Researcher: Which surface does this nanobody cover on its target, a YcfA family protein from Methylobacterium? Numbering runs sequentially along each chain, without an antibody scheme.

The target is MAPKQRSRKTRDVLSMLAKDGWFVARKGPGDHVQYKHPTKPGKVTVDGGASEIPTGTLHNIYRQAGWEW

The starting nanobody is QVQLQESGGGLVQAGGSLRLSCAASGRTSSIYFMGWFRQAPGKEREFVATIDWRDGSTYYTDSVKGRFTISRDNAKNTVYLQMNSLKPDDTAVYYCAADTEEDWDDSPGGGLAYWGQGTQVTVSS

Folding the sequences together gives this model.
Amino acid sequence: MAPKQRSRKTRDVLSMLAKDGWFVARKGPGDHVQYKHPTKPGKVTVDGGASEIPTGTLHNIYRQAGWEW
Amino acid sequence: QVQLQESGGGLVQAGGSLRLSCAASGRTSSIYFMGWFRQAPGKEREFVATIDWRDGSTYYTDSVKGRFTISRDNAKNTVYLQMNSLKPDDTAVYYCAADTEEDWDDSPGGGLAYWGQGTQVTVSS
Repeated sequence: MAPKQRSRKTRDVLSMLAKDGWFVARKGPGDHVQYKHPTKPGKVTVDGGASEIPTGTLHNIYRQAGWEW
Repeated sequence: QVQLQESGGGLVQAGGSLRLSCAASGRTSSIYFMGWFRQAPGKEREFVATIDWRDGSTYYTDSVKGRFTISRDNAKNTVYLQMNSLKPDDTAVYYCAADTEEDWDDSPGGGLAYWGQGTQVTVSS
């Protein structure tokens, strides 16, 4: 059962990515950072310059990372 | 299209140092990323250190910060991993990996497009 309260703090999302094995692969436009995983498909893009992430953007990050929303 | 060759692994006492090298050959002009990964017995492959080929930014997993340094030699298409203050927990097969602009969106099955065969690092106590 997934928790209903998801953190929107950028540093928490980055910590979750690190725990799941995602690493910085390249910088995108602005403060955006693109992550890849050594064994998982796809990529994840996070605005590293924002202290909080809007809920819609957070949903996209979960989808990109393969996390249950 | 890209071949990666690691070298520099071996047996070293705790507290010692090793320098790993990874030379890229083939169609190397669009490499945007190279990095080091490791896999210890019974564990999943993990990120160690990476370098953004475009701006030179470096990134490290927390357990190696301050001890390992990734660097590159652009003229040789080679990335290095200087490993200092080695601990037994650093024992693993170390892999070099690379990705290119052409493969960024087309990495089927995920991950990075190119991997080396690995080099063993063993740190004795």

Modeller: It covers strand residues F23 to K27, Q34 and K36, and the following loop as far as K43. Target F23 is surrounded by binder F33, F37, F47, T50 and L112, while the target's basic R26, K27, K36 and K43 pair with acidic binder residues. Every structure and outcome here is a computer prediction, not a measurement.

Researcher: What does G110P do in CDR3, where the glycine only grazes target K40 and P41?

Modeller: It ranks about the same, so the starting design remains the current lead. Proline brushes target T39, K40 and P41. It restricts the backbone, but apparently sits too loosely here to add anything.

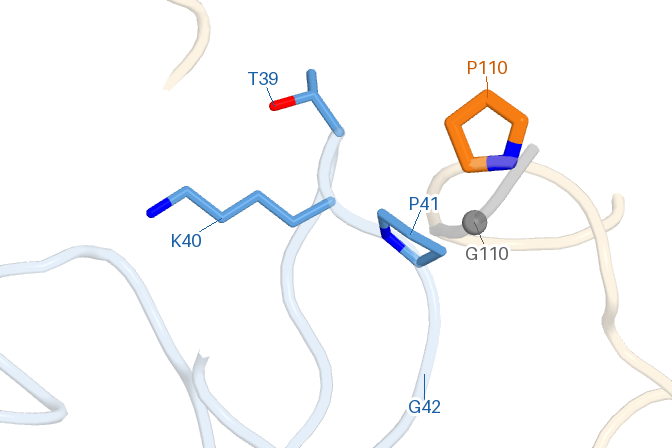
G110P beside target T39, K40, P41 and G42, with the old residue gray, the new one orange and target residues blue. Here and below, any dashes link polar atoms that lie close in one sampled model; the text counts only contacts that most of the models share.

Researcher: And F33I in CDR1? The phenylalanine rests against target F23 and A25.

Modeller: Predicted affinity rises, and this candidate becomes the current lead. Isoleucine keeps only the A25 contact, but binder R45 now meets target P38, and binder G111 forms a backbone-to-backbone hydrogen bond with target H37. The smaller side chain may let the nanobody settle against the target loop.

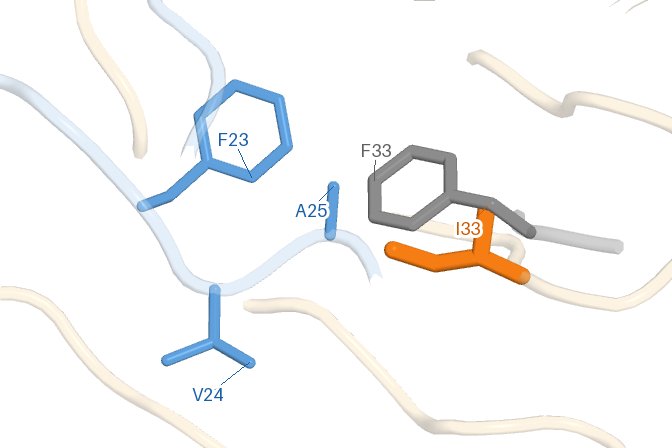
F33I with target F23, V24 and A25.

Researcher: L112 in CDR3 also touches target F23. How does L112Y fare?

Modeller: It ranks far worse and is dropped. The prediction finds no reliable placement for the binder, so there are no new contacts to interpret. Perhaps the space beside F23 cannot take a larger ring with a polar tip.

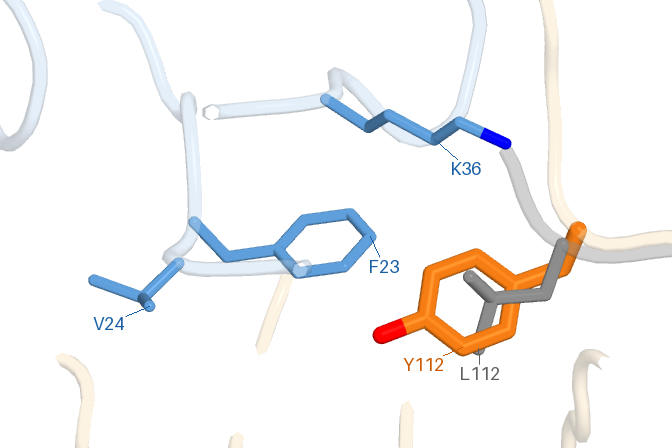
L112Y, laid onto the earlier design's pose, with target F23, V24 and K36.

Researcher: What about Y59M in CDR2? The tyrosine lies against target V24 and hydrogen-bonds to target K27.

Modeller: That candidate is predicted to bind more weakly, so tyrosine stays. Methionine preserves the V24 contact but loses the hydrogen bond, suggesting that nonpolar contact does only part of the job here.

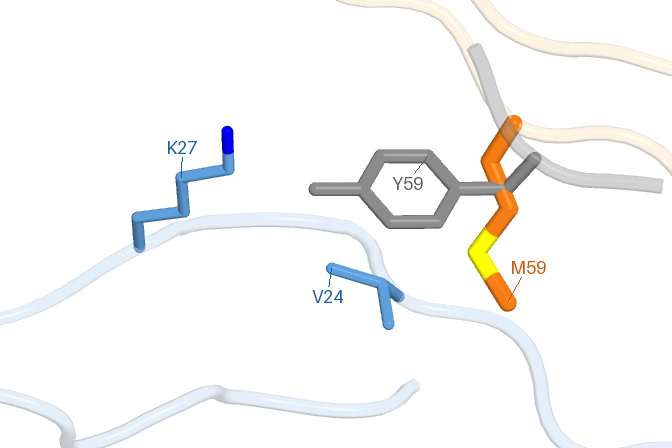
Y59M with target V24 and K27.

Researcher: What happens with G110P now that F33I is in place? The glycine lightly touches target H37, P38, K40 and P41.

Modeller: It comes out ahead in the prediction, and the current lead becomes F33I+G110P. Proline now nestles against target T39, K40 and P41. The backbones of binder S107 and G109 gain hydrogen bonds to target K36, and that of binder W104 to target K43, while binder D99 loses its salt bridge to K36. The same replacement was neutral without F33I, so stiffening CDR3 probably pays only once it is suitably positioned.

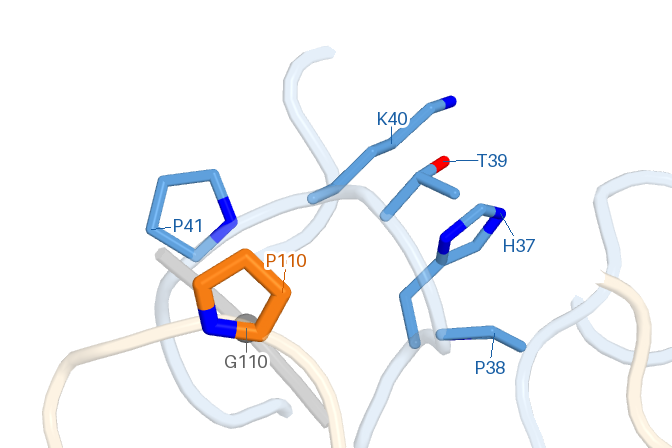
G110P with target H37, P38, T39, K40 and P41.

Researcher: W104 in CDR3 spreads across target A25, R26, Q34, K36 and K43. What does W104F change?

Modeller: The ranking hardly moves, and the current lead stands. Phenylalanine reaches the same residues and keeps the backbone bond to K43, while binder D105 gains a salt bridge to target R26. A smaller ring seems sufficient.

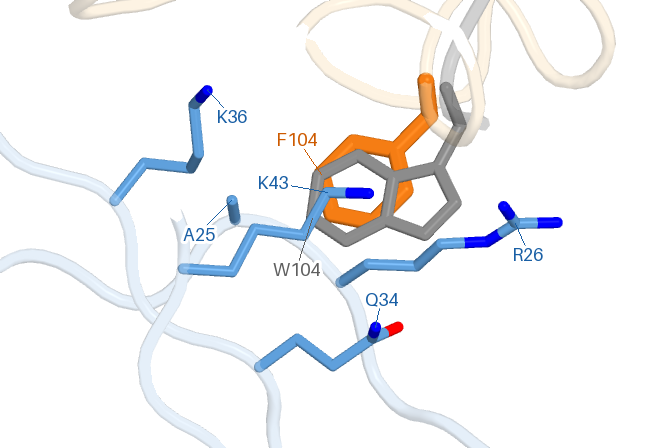
W104F with target A25, R26, Q34, K36 and K43.

Researcher: And G111Q? This CDR3 glycine hydrogen-bonds through its backbone to target K36 and H37.

Modeller: Predicted affinity falls, so glycine is retained. Glutamine leans on target K40, but both bonds disappear, and binder W104 loses contact with target A25 and K43. New salt bridges from binder D99 and D105 to target K36 and K43 do not compensate. A side chain here probably disturbs the close approach of the two backbones.

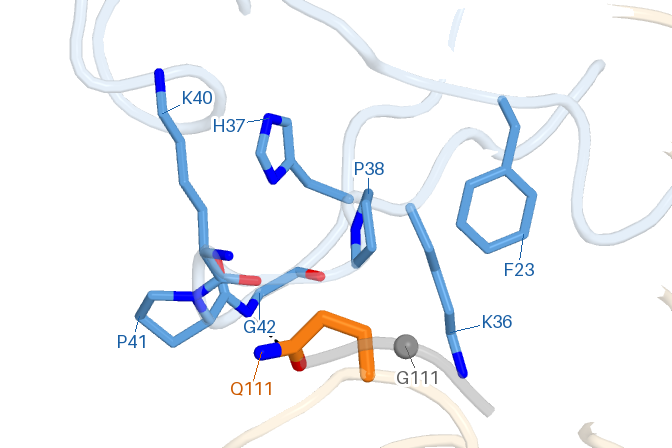
G111Q with nearby target residues, including K36, H37, P38 and K40.

Researcher: How does W104Y compare, given the tryptophan's reach from target A25 and R26 across to K43?

Modeller: It comes out about level and is not adopted. Tyrosine lies against just R26 and Q34 of the target, keeping the backbone bond to K43. Binder R54 gains a hydrogen bond to the target K27 backbone, and binder T50 leaves target F23. The tryptophan's full reach appears dispensable.

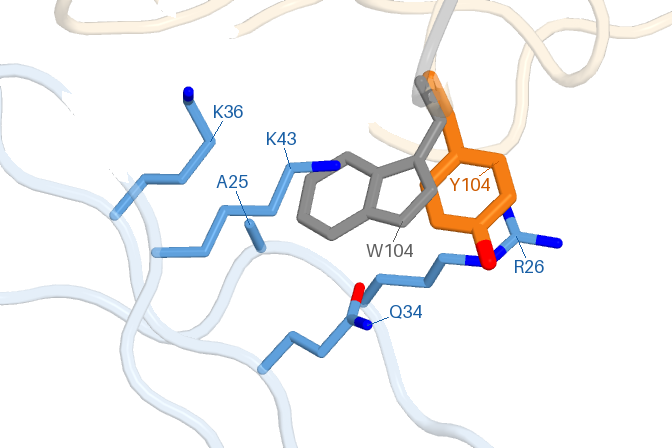
W104Y with target A25, R26, Q34, K36 and K43.

Researcher: What about P110L, replacing the proline that sits against target T39, K40 and P41?

Modeller: It ranks worse, and proline stays. Leucine only skims target H37 and P38. Binder S107 and G109 lose their backbone bonds to target K36, as does binder P108 to target G42. Proline's contribution is therefore likely the shape it gives the loop, which another nonpolar residue need not reproduce.

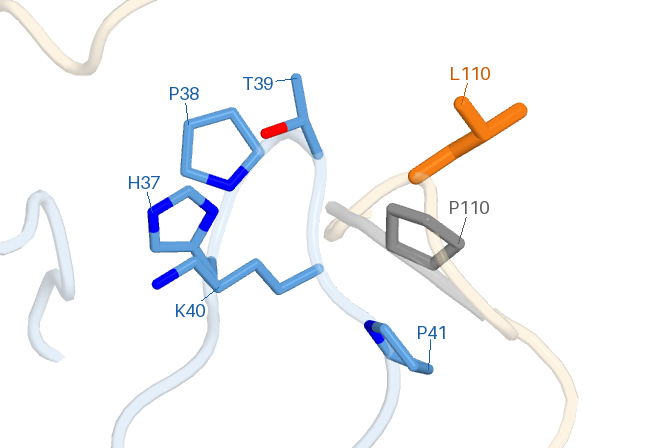
P110L with target H37, P38, T39, K40 and P41.

Researcher: W104G removes the side chain covering target A25, R26, Q34, K36 and K43. What follows?

Modeller: Predicted affinity is essentially unchanged, and the current lead keeps its tryptophan. Glycine makes no consistent target contact. Binder D105 gains a salt bridge to target R26, and binder T50 loses target F23. The contacts do not readily explain this tolerance, which shows that a residue can touch a lot of surface without being needed for the ranking.

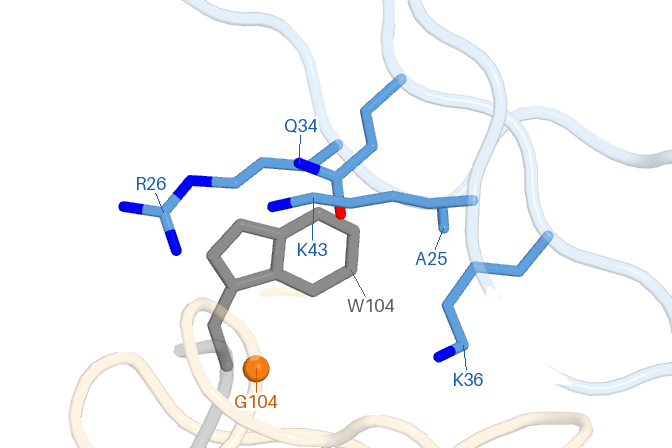
W104G with target A25, R26, Q34, K36 and K43.

Researcher: What does G111K do where the glycine's backbone bonds to target K36 and H37?

Modeller: This candidate falls far behind in the prediction and is set aside. Lysine makes only glancing contact with target K36, K40 and P41. The binder shifts: its W104 reaches target K27 and G28, while its E44, R45 and D55 lose target T39, P38 and K27, respectively. Crowding is a likely cause, possibly aggravated by positive charge near the target's lysines.

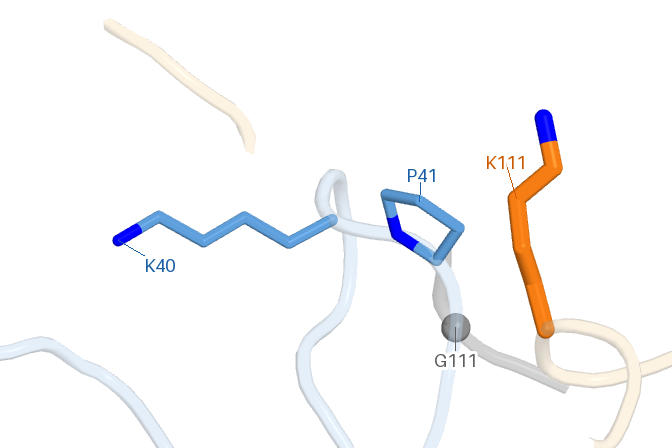
G111K with target K40 and P41, the old binder laid onto the new pose.

Researcher: In CDR1, Y32 lies against target R26. How does Y32E do?

Modeller: Predicted affinity falls sharply, so it is not kept. Glutamate does form a salt bridge and a backbone hydrogen bond with R26. However, the pose changes, and binder E44, R45 and D55 again lose their partners. An aromatic face against the arginine may support the overall fit better than a charge pair does.

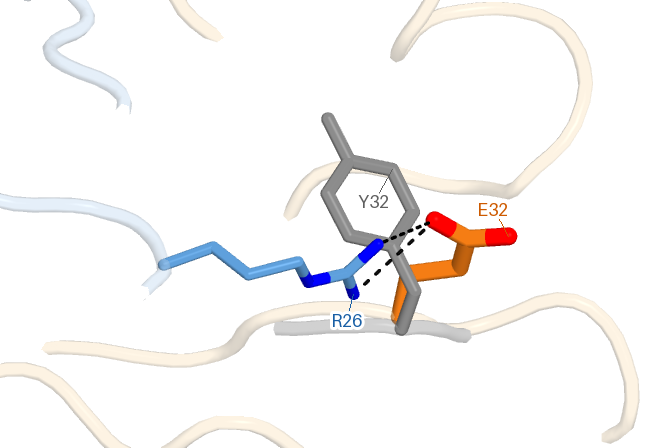
Y32E with target R26, the old binder laid onto the new pose.

Researcher: And G109Q, at the CDR3 glycine whose backbone bonds to target K36?

Modeller: It ranks alongside the current lead, which stays. Glutamine keeps that bond, although binder S107 loses its own to K36. This position seems to have room for a side chain without gaining from this one.

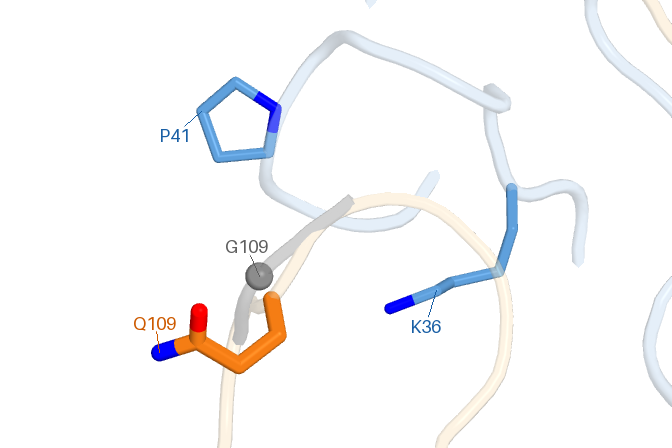
G109Q with target K36 and P41.

Researcher: What about Y32F, which takes the hydroxyl off the ring touching target R26?

Modeller: It is predicted to bind more tightly, making F33I+G110P+Y32F the current lead. The ring still rests on R26, and binder W104 gains a hydrogen bond to target Q34. Together with Y32E, this suggests a preference for a nonpolar ring, though the contacts do not show why losing the hydroxyl helps.

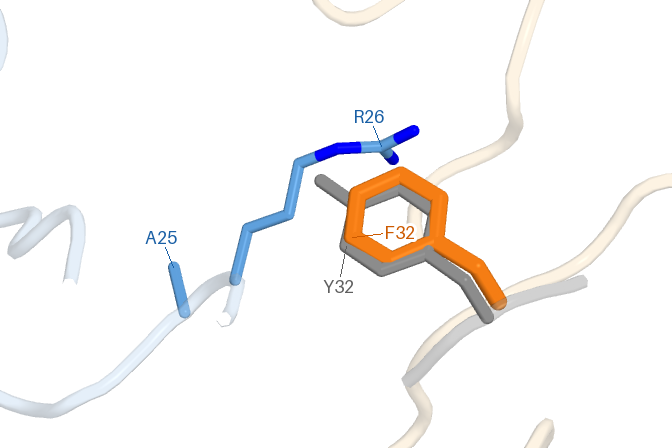
Y32F with target A25 and R26.

Researcher: In this lead, binder G111 bonds to the backbone of target H37. What does G111Y do?

Modeller: It ranks far worse and is discarded. Tyrosine contacts target P38 and T39, and its backbone bonds to target K36, but the H37 bond is gone. Added surface apparently cannot substitute for that backbone pairing.

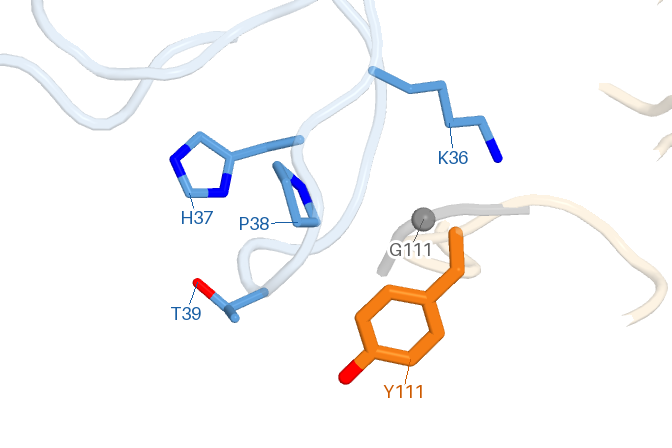
G111Y with target K36, H37, P38 and T39.

Researcher: How about G111D, putting an acid at that H37 contact, near the target's lysines?

Modeller: Binding is predicted to be much weaker, so glycine stays. Aspartate touches target P38 without bonding to H37. Binder D99 regains target K36, but binder W104 loses its hydrogen bond to target Q34 and its packing against A25 and K43. Since both charges fare badly, space or backbone geometry is the likelier problem.

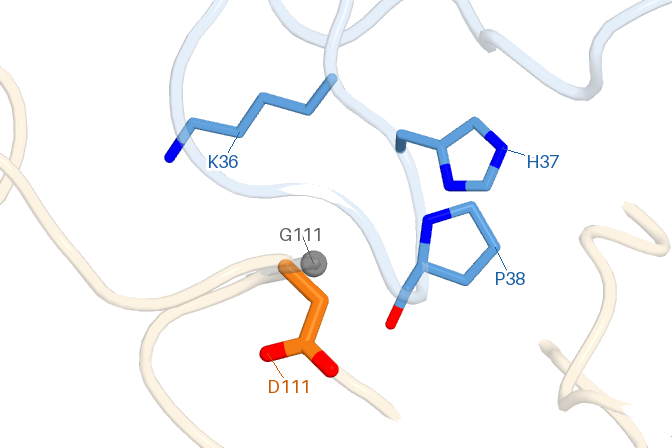
G111D with target K36, H37 and P38.

Researcher: And G111T, a small neutral replacement for the glycine paired with target H37?

Modeller: It comes out far behind in the prediction, leaving the current lead in place. Threonine presses against target K36, H37 and P38 and makes a backbone bond to K36, but none to H37. Binder W104 and G109 lose backbone bonds, and binder P110 loses target T39. Even a modest side chain seems to unseat the loop.

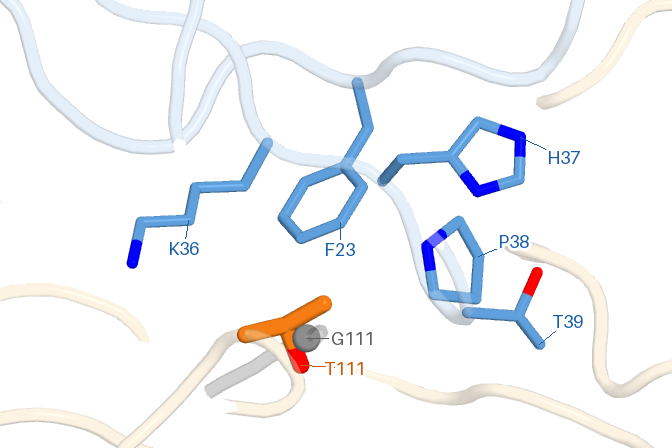
G111T with target F23, K36, H37, P38 and T39.

Researcher: Which candidate is best overall?

Modeller: Y32F+F33I+G110P, which ranks far better than the start and has a confidently predicted interface.

Its sequence is QVQLQESGGGLVQAGGSLRLSCAASGRTSSIFIMGWFRQAPGKEREFVATIDWRDGSTYYTDSVKGRFTISRDNAKNTVYLQMNSLKPDDTAVYYCAADTEEDWDDSPGPGLAYWGQGTQVTVSS

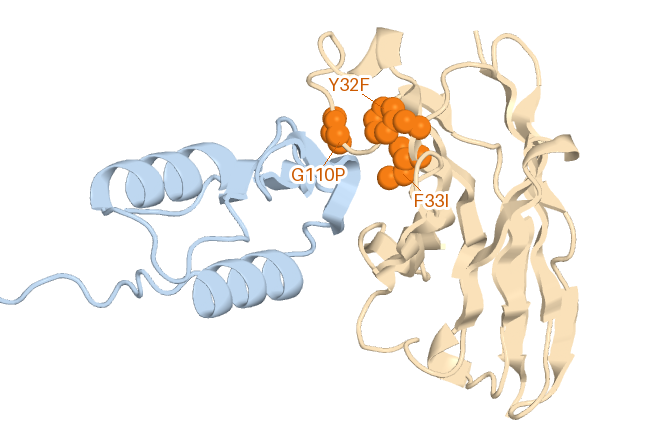
The whole final complex, with the target pale blue, the binder pale orange and the Y32F, F33I and G110P side chains as orange spheres.

Researcher: What does this target want from a binder?

Modeller: The predictions favor a CDR3 whose backbone follows the target from K36 to K43. That means glycine at binder 111, paired with target H37, and proline at binder 110, which helps once isoleucine occupies binder 33 beside target A25.

Along the strands, they favor phenylalanine at binder 32 against target R26, tyrosine at binder 59 to reach both target V24 and K27, and leucine at binder 112 against target F23. Binder F37, F47 and T50 also surround F23, and binder D55 and E101 pair with target K27 and R26, though no candidate tests those positions. Binder 104 and 109 tolerate the replacements tried.

The predictions argue against a side chain at binder 111, tyrosine at 112, leucine at 110, methionine at 59 and glutamate at 32. A new salt bridge or a broader contact seems worth little here if it costs the close fit against the target loop.